Target, the ligand-binding-domain protein of an AsnC/Lrp transcription regulator from Candidatus Lokiarchaeota: MEKIKMSTQDKVVAFILLVTDSVATQQIFHDVKKMDKVKEAHMIYGDYDLIIKVELNNLQEMTAFMMQLRKDFAVKKSSTLITLSEGNSS

Starting antibody Fv: VH: EVQLVESGGVVVQPGGSLRLSCAASGFTFSDQSMSWVRQAPGKGLEWVSLIARSGSNSYYADSVKGRFTISRDNSKNSLYLQMSSLRAEDTALYYCASTPSYLYRGSPYQKDVWGKGTTVTVSS VL: DIQMTQSPSSLSASVGDRVTITCQASQVILFLLNWYQQKPGKAPKLLIYDASNLYTGVPSRFSGSGSGTDFTFTISSLQPEDIATYYCQQSDEIPYTFGPGTKVDIK

Here is the predicted structure of the unmutated complex.
């Protein structure tokens, strides 16, 4: 990590899949949409209940986001998919 | 006016119980994670407990686990701390505070708000 | 639990002096470290969040830096109204422990 130079303009774009308590999913969905770092959120069918798209400044912020998300919400399982590019924005 | 007003602090005997209340006004209470923070006379700040915006998750310092229960009623803009099995070391000024979260720090609704505190004295 | 220490425990400085306070965590934490100011008889106020970000309305003479285990808080030019006790607090891992505080006085 110390040897990796990260540009202040290089954003991390990730999709986070969440398994939540079924009684809490709608409330979590509404709460995550209020976060400035969350660009999209959807309730979904399948093995996961929520998918959210986040844009962060670096991987350290990604780590902090996930740790705080798990503390603020009853997340049973998560899977983080980091894009290989800055996303679709110029 | 944005404010938090704590109440319920009194002198109680060891082993006793007490409920603290905190009334919020001037901001959207349901958007804030809330904490209790205490300060013993002449001492530093000690984090006691945190409750998420919806009330779905609550957390405690080890020194109070099993004895204290944090709760909130968003319809009444109120935060509570139910205290039981009180000990002399629980003697402190208890602050109610909104807790800005990393998750919401771009949001116009995340604020740093503290009350003036309410004093709990545990003495025989 | 993460133990937080602060250095020095107290200091006395002249108006206009640069003041530096350090805070150390007992284990590596991310940048999730806050600095609070508490004046006598008053509730704490947030000055710096996430190691280096100035909270809204806080004067620019206050700053913070650091990561990992070692964090620094600086007042670039001490003012009379800065007499207070300053606390660091980590918000990386529950419980969100405070440092013991650093008392700052004007001599």
């Amino acid at each position: 990590m110390e040897k990796i130079k990260m540009s202040t303009q290089d954003k991390v774009v990730a999709f986070i899949l969440l398994v939540t308590d079924s009684v809490a999913t709608q409330q979590i969905f509404h709460d995550v949409k209020k976060m400035d770092k969350v660009k999209e959120a959807h309730m979904i069918y399948g093995d996961y209940d929520l998918i959210i798209k986040v844009e962060l400044n670096n991987l350290q912020e990604m780590t902090a986001f996930m740790m705080q998300l798990r503390k603020d919400f009853a997340v049973k399982k998560s899977s983080t998919l980091i894009t290989l590019s800055e996303g679709n924005s110029s | 006016e944005v404010q938090l007003v704590e109440s319920g602090g009194v002198v109680v005997q060891p082993g006793g119980s007490l409920r603290l209340s905190c009334a919020a006004s001037g901001f959207t209470f349901s958007d804030q994670s809330m904490s209790w923070v205490r300060q013993a006379p002449g001492k530093g700040l000690e984090w006691v407990s945190l409750i998420a915006r919806s009330g779905s998750n609550s957390y405690y310092a080890d020194s109070v686990k099993g004895r204290f229960t944090i709760s909130r009623d968003n319809s009444k803009n109120s935060l509570y701390l139910q205290m039981s099995s009180l000990r002399a070391e629980d003697t402190a000024l208890y602050y109610c505070a909104s807790t800005p979260s990393y998750l919401y720090r771009g949001s116009p609704y995340q604020k740093d708000v503290w009350g003036k505190g309410t004093t709990v004295t545990v003495s025989s | 639990d993460i133990q937080m220490t602060q250095s020095p425990s107290s200091l006395s400085a002249s108006v206009g002096d640069r003041v530096t306070i350090t805070c150390q965590a007992s284990q590596v934490i991310l940048f999730l470290l806050n600095w609070y100011q508490q004046k006598p008889g008053k509730a704490p106020k947030l000055l710096i969040y996430d190691a280096s970000n100035l909270y809204t309305g806080v004067p620019s003479r206050f700053s913070g830096s650091g990561s990992g285990t070692d964090f620094t808080f600086t007042i670039s030019s001490l003012q009379p109204e800065d007499i207070a006790t300053y606390y660091c607090q980590q918000s990386d891992e529950i419980p969100y422990t405070f440092g013991p505080g650093t008392k700052v006085d004007i001599k």

The site centres on the target's helix from Gln60 to Asp72, with Phe73 and the stretch from Lys34 to Lys37 alongside. Binder residues carry H: or L: for the heavy or light chain, and target residues have no prefix. Numbering is sequential along each chain.

CDR-H3 sets H:Tyr102, H:Leu103 and H:Tyr104 against a largely hydrophobic surface around Met35 and Phe65. CDR-L1 covers Gln60 and Ala64, while CDR-H2 and CDR-L3 meet at Lys71. Every structure and binding effect here is a prediction model's presumably sensible estimate, and none has been measured.

## Candidate 1

L:D92E, in CDR-L3, outperforms the starting design in silico. The backbone hydrogen bond to Lys71 stays, and the side chain now rests against Met67. The extra methylene probably supplies reach while preserving the charge. This becomes the parent, the best design so far and the base for further mutations.

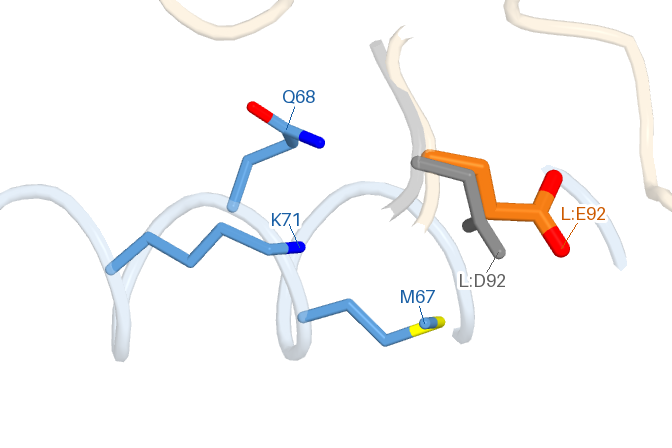
L:D92E beside Met67, Gln68 and Lys71, with the old side chain gray, the new one orange and target residues blue. Each close-up shows one of several predicted models, with close polar atoms joined by dashes; the description keeps to bonds found in a majority of the models.

## Candidate 2

H:Y104F, in CDR-H3, is predicted to be neutral. Either ring lies against Lys34 and Met35, so the hydroxyl seems to add little. The parent keeps tyrosine.

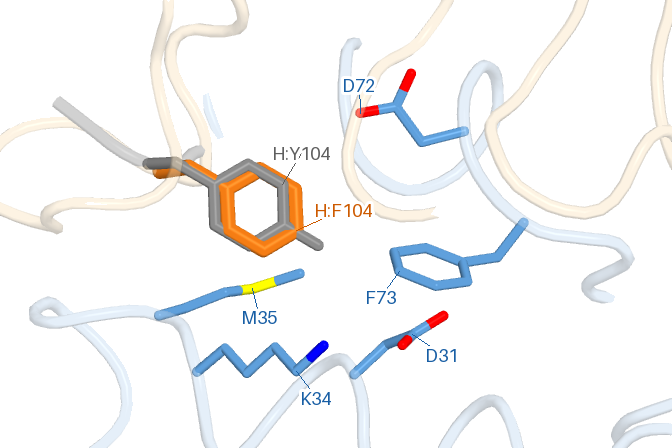
H:Y104F with Lys34, Met35 and Phe73.

## Candidate 3

With L:F31Y, the antibody is expected to be a far weaker binder. The CDR-L1 phenylalanine contacts Gln60, Glu61 and Ala64, whereas the mutant cannot be placed reliably on the target. There may be no room or partner for an added hydroxyl.

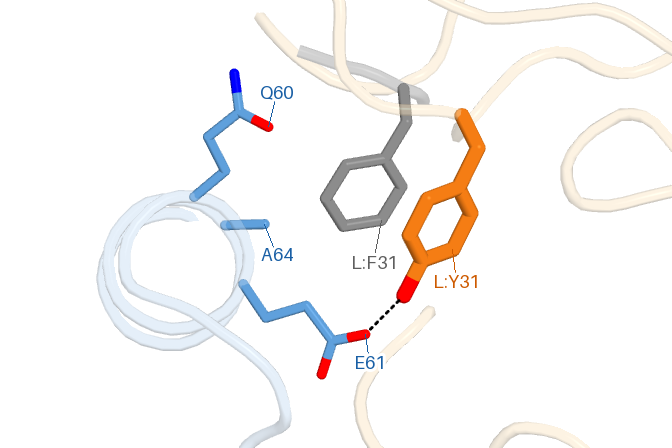
L:F31Y beside Gln60, Glu61 and Ala64.

## Candidate 4

H:S33N with L:L30M underperforms in silico and is dropped. In CDR-H1, asparagine turns a marginal contact with Asp72 into a hydrogen bond. In CDR-L1, methionine covers Gln60, Thr63 and Ala64 just as leucine does. These contacts do not explain the decline, and neither mutation can be blamed alone.

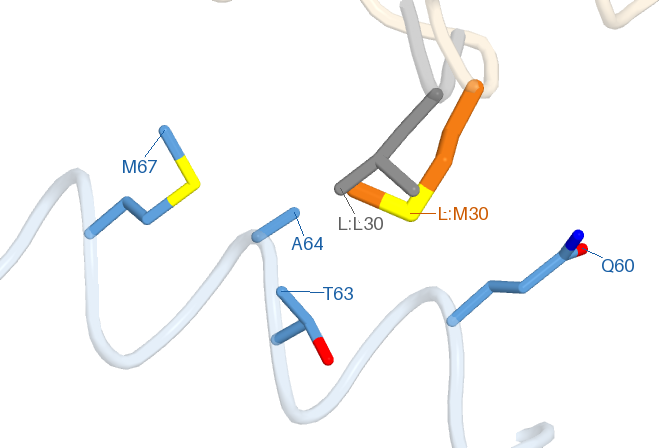
L:L30M with Gln60, Thr63, Ala64 and Met67.

## Candidate 5

L:L30Q is predicted to be strongly deleterious. The parent's leucine lies on Gln60, Thr63 and Ala64, but glutamine yields no dependable complex. A polar amide probably suits the methyl groups of Thr63 and Ala64 poorly.

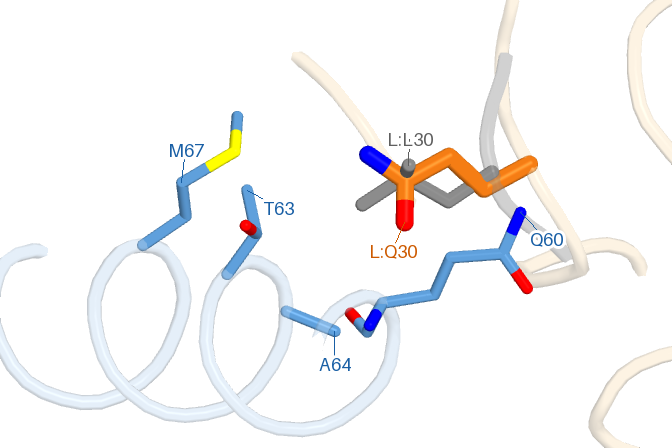
L:L30Q near Gln60, Thr63 and Ala64.

## Candidate 6

H:L103M underperforms by a wide margin in silico. Leucine nestles among Met35, Phe65, Gln68, Leu69 and Asp72, and with methionine the binding mode becomes uncertain. Both are hydrophobic, which suggests that this pocket depends on leucine's compact, branched shape.

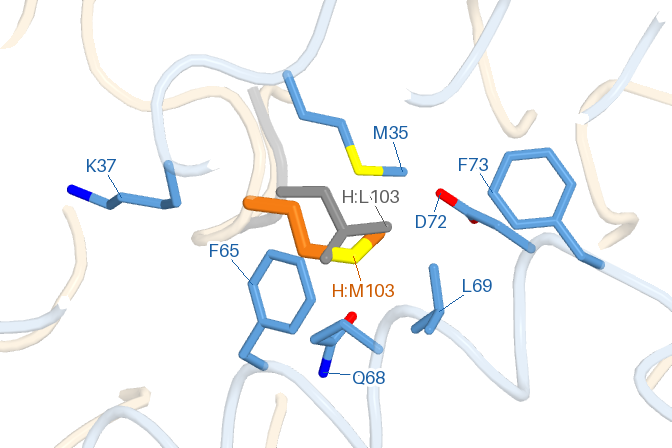
H:L103M among Met35, Phe65, Gln68, Leu69 and Asp72.

## Candidate 7

A much weaker binder is expected from L:L30H. Replacing the leucine on Gln60, Thr63 and Ala64 again leaves no trustworthy model of the complex. Histidine and glutamine differ in shape but share polarity, strengthening the case for a nonpolar residue here.

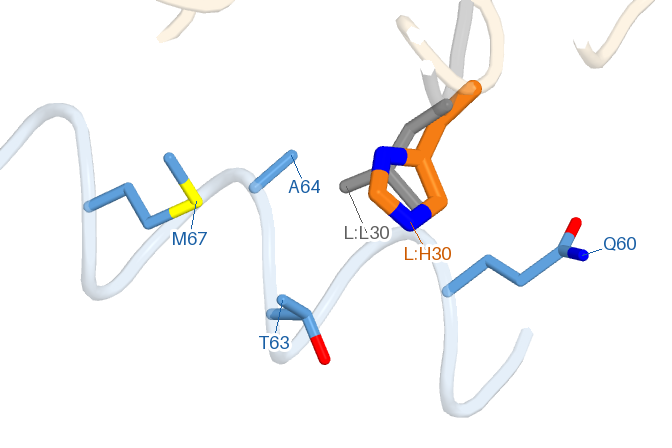
L:L30H beside Gln60, Thr63 and Ala64.

## Candidate 8

Together, H:N57L and H:Y104R are predicted to be strongly deleterious. In the parent, H:Asn57 of CDR-H2 hydrogen-bonds to the backbone of Arg70, Lys71 and Phe73, and H:Tyr104 leans on Lys34 and Met35. The mutant has no reliable placement. Leucine's side chain cannot make those bonds, and arginine may be repelled by Lys34, so either could be responsible.

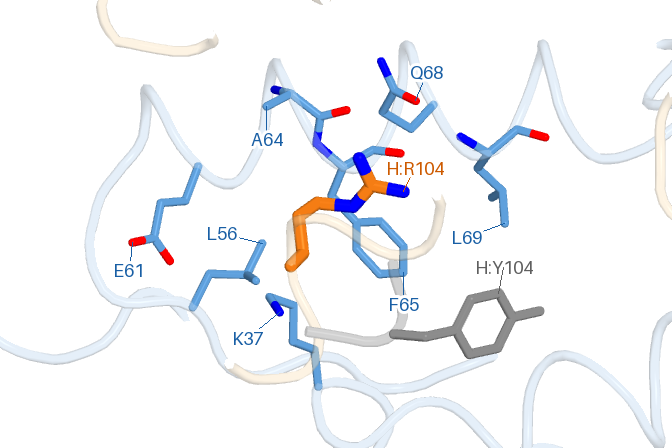
H:Y104R laid onto the parent's pose, with Lys37, Glu61 and Phe65 drawn.

## Candidate 9

H:N57D badly underperforms the parent in silico. Asparagine's bonds to the Arg70, Lys71 and Phe73 backbone give way to an uncertain complex. Aspartate is similar in size but lacks the amide donor, which the carbonyls at this helix end probably need.

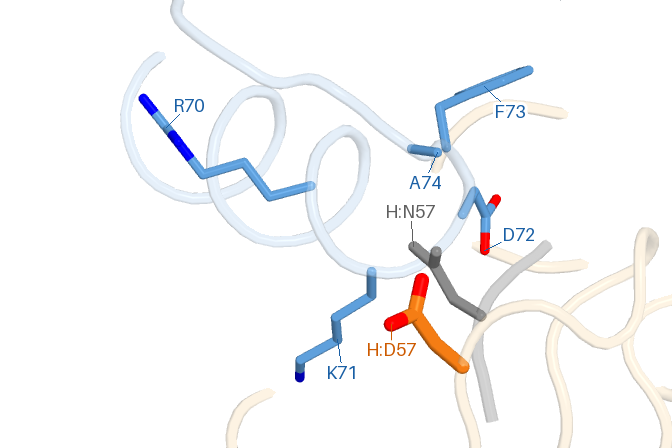
H:N57D with the target segment from Arg70 to Ala74.

## Candidate 10

L:E92Q is expected to make a far weaker binder. Contact with Met67 and the backbone bond to Lys71 both survive, although H:Ala52 loses touch with Asp72. Negative charge near Lys71 may matter, but the contacts hardly account for so large a drop.

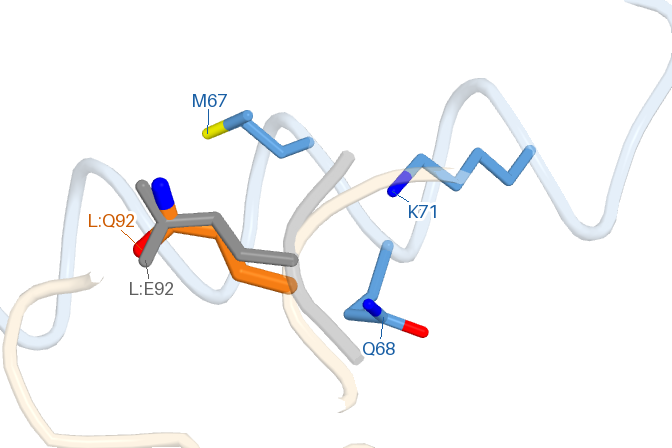
L:E92Q beside Met67, Gln68 and Lys71.

## Candidate 11

Combining H:Y102W and H:L103E is predicted to be severely deleterious. The parent's tyrosine hydrogen-bonds to Glu61 and, through its backbone, to Lys37, while its leucine sits among Met35, Phe65 and Leu69. No credible arrangement emerges for the mutant. Burying a carboxylate in that pocket is a plausible cause, though the pair does not isolate it.

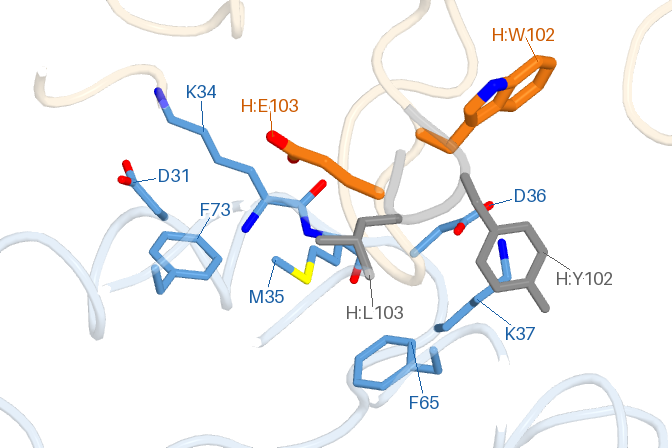
H:Y102W and H:L103E laid onto the parent's pose, with Met35, Lys37 and Phe65 drawn.

## Candidate 12

H:Y102W with L:Y96E outperforms the parent in silico. Tryptophan still covers Lys37, Glu61, Ala64 and Phe65, but in this model lacks tyrosine's hydrogen bonds and Gln68 contact. In CDR-L3, glutamate replaces ring packing against Lys71 with a salt bridge.

Nearby, Lys71 gains contact with H:Leu50 and a backbone bond from L:Ser91, while the L:Glu92 backbone bond moves to Gln68. H:Leu103 loses Leu69, and L:Phe31 loses Gln60. Charge pairing and the broader ring may both help. Both mutations enter the parent, and the tolerance of tryptophan points to H:L103E as the likelier problem in candidate 11.

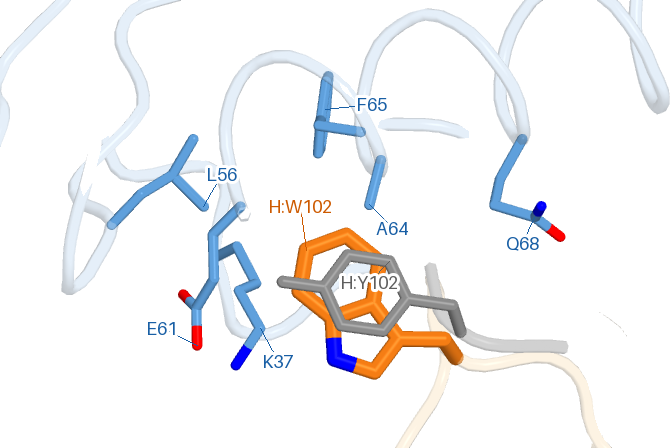
H:Y102W among Lys37, Glu61, Ala64 and Phe65.

## Candidate 13

The double mutant H:D31I and H:W102F is expected to be a weaker binder. In CDR-H1, isoleucine only grazes Lys34, where aspartate forms a salt bridge. Phenylalanine keeps tryptophan's packing partners and makes a backbone bond to Lys37. The Leu69 and Gln60 contacts return, but L:Glu92 loses its Gln68 bond and L:Ile94 leaves Lys71. The missing salt bridge or the smaller ring could explain the decline.

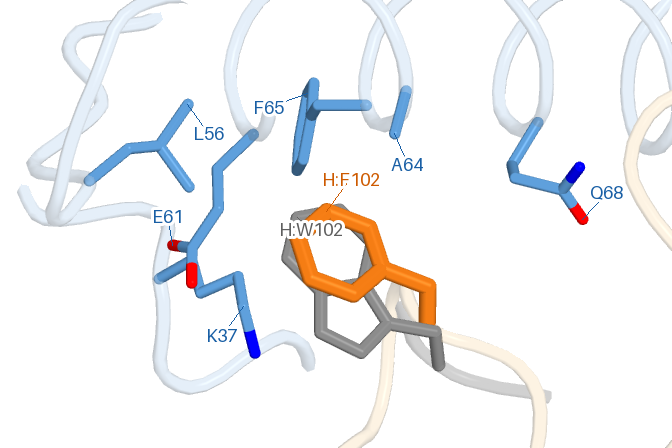
H:W102F with Lys37, Glu61, Ala64 and Phe65.

## Candidate 14

H:S33N plus H:Y104F is predicted to be beneficial, and both are kept. Asparagine maintains the Asp72 hydrogen bond that serine makes in this parent, and phenylalanine adds Phe73 to its Lys34 and Met35 contacts. H:Ser101 gains a bond to Asp72 and H:Leu103 regains Leu69, while H:Leu50 leaves Lys71. Neither mutation featured in an earlier improvement, so the gain may depend on their pairing or on the changed parent.

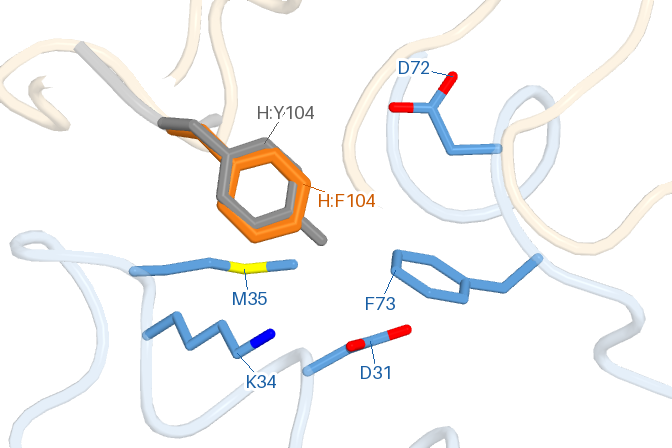
H:Y104F beside Lys34, Met35, Asp72 and Phe73.

## Candidate 15

H:N57W with H:W102E greatly underperforms in silico. It removes the amide that grips the Arg70, Lys71 and Phe73 backbone and the ring that spans Lys37, Glu61, Ala64 and Phe65, leaving no convincing complex. Bulk at the helix end and an acid near Glu61 are both plausible liabilities.

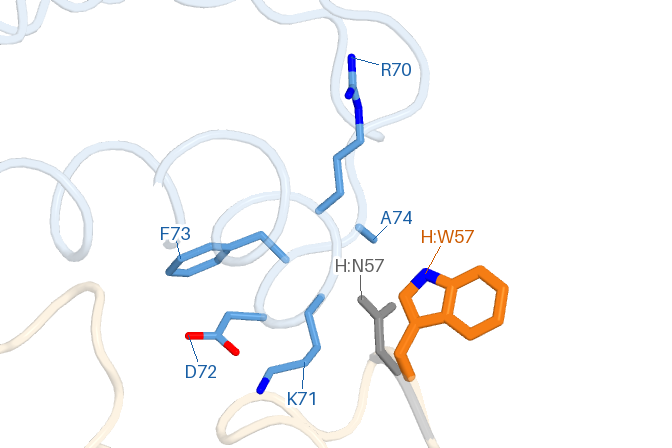
H:N57W laid onto the parent's pose, with Arg70 to Ala74 drawn.

## The resulting design

Candidate 14 is the best overall and is expected to be a far stronger binder than the start. It carries H:S33N, H:Y102W, H:Y104F, L:D92E and L:Y96E.

Final sequence: VH: EVQLVESGGVVVQPGGSLRLSCAASGFTFSDQNMSWVRQAPGKGLEWVSLIARSGSNSYYADSVKGRFTISRDNSKNSLYLQMSSLRAEDTALYYCASTPSWLFRGSPYQKDVWGKGTTVTVSS VL: DIQMTQSPSSLSASVGDRVTITCQASQVILFLLNWYQQKPGKAPKLLIYDASNLYTGVPSRFSGSGSGTDFTFTISSLQPEDIATYYCQQSEEIPETFGPGTKVDIK

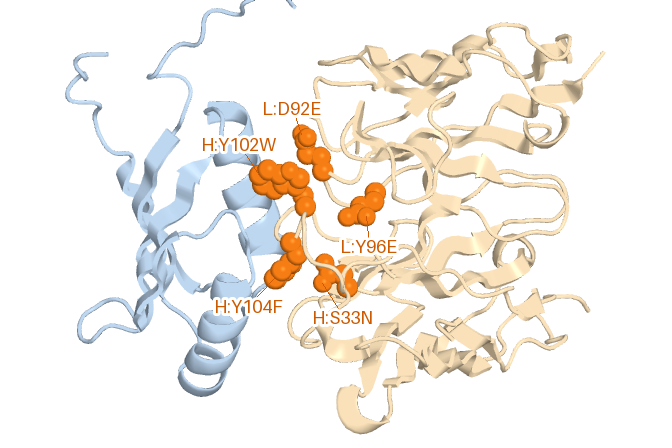
The final complex, with the target pale blue, the binder pale orange and side chains that differ from the start as orange spheres.

## What the target wants

The predictions favor a hydrophobic CDR-H3 over Met35, Phe65, Leu69 and Phe73, with branched H:Leu103 between the aromatic H:Trp102 and H:Phe104. Nonpolar L:Leu30 and L:Phe31 suit the helix around Ala64.

Around that core, they favor specific polar partners: the H:Asn57 amide for the backbone at the helix end, H:Asn33 and H:Ser101 for Asp72, H:Asp31 for Lys34 and L:Glu96 for Lys71. Acidic L:Glu92 is long enough to reach Met67.

They argue against charge in the CDR-H3 core, polar replacements for L:Leu30 and losing the H:Asn57 amide. Even conservative swaps need care, since L:F31Y, H:L103M and L:E92Q each carry a large predicted cost.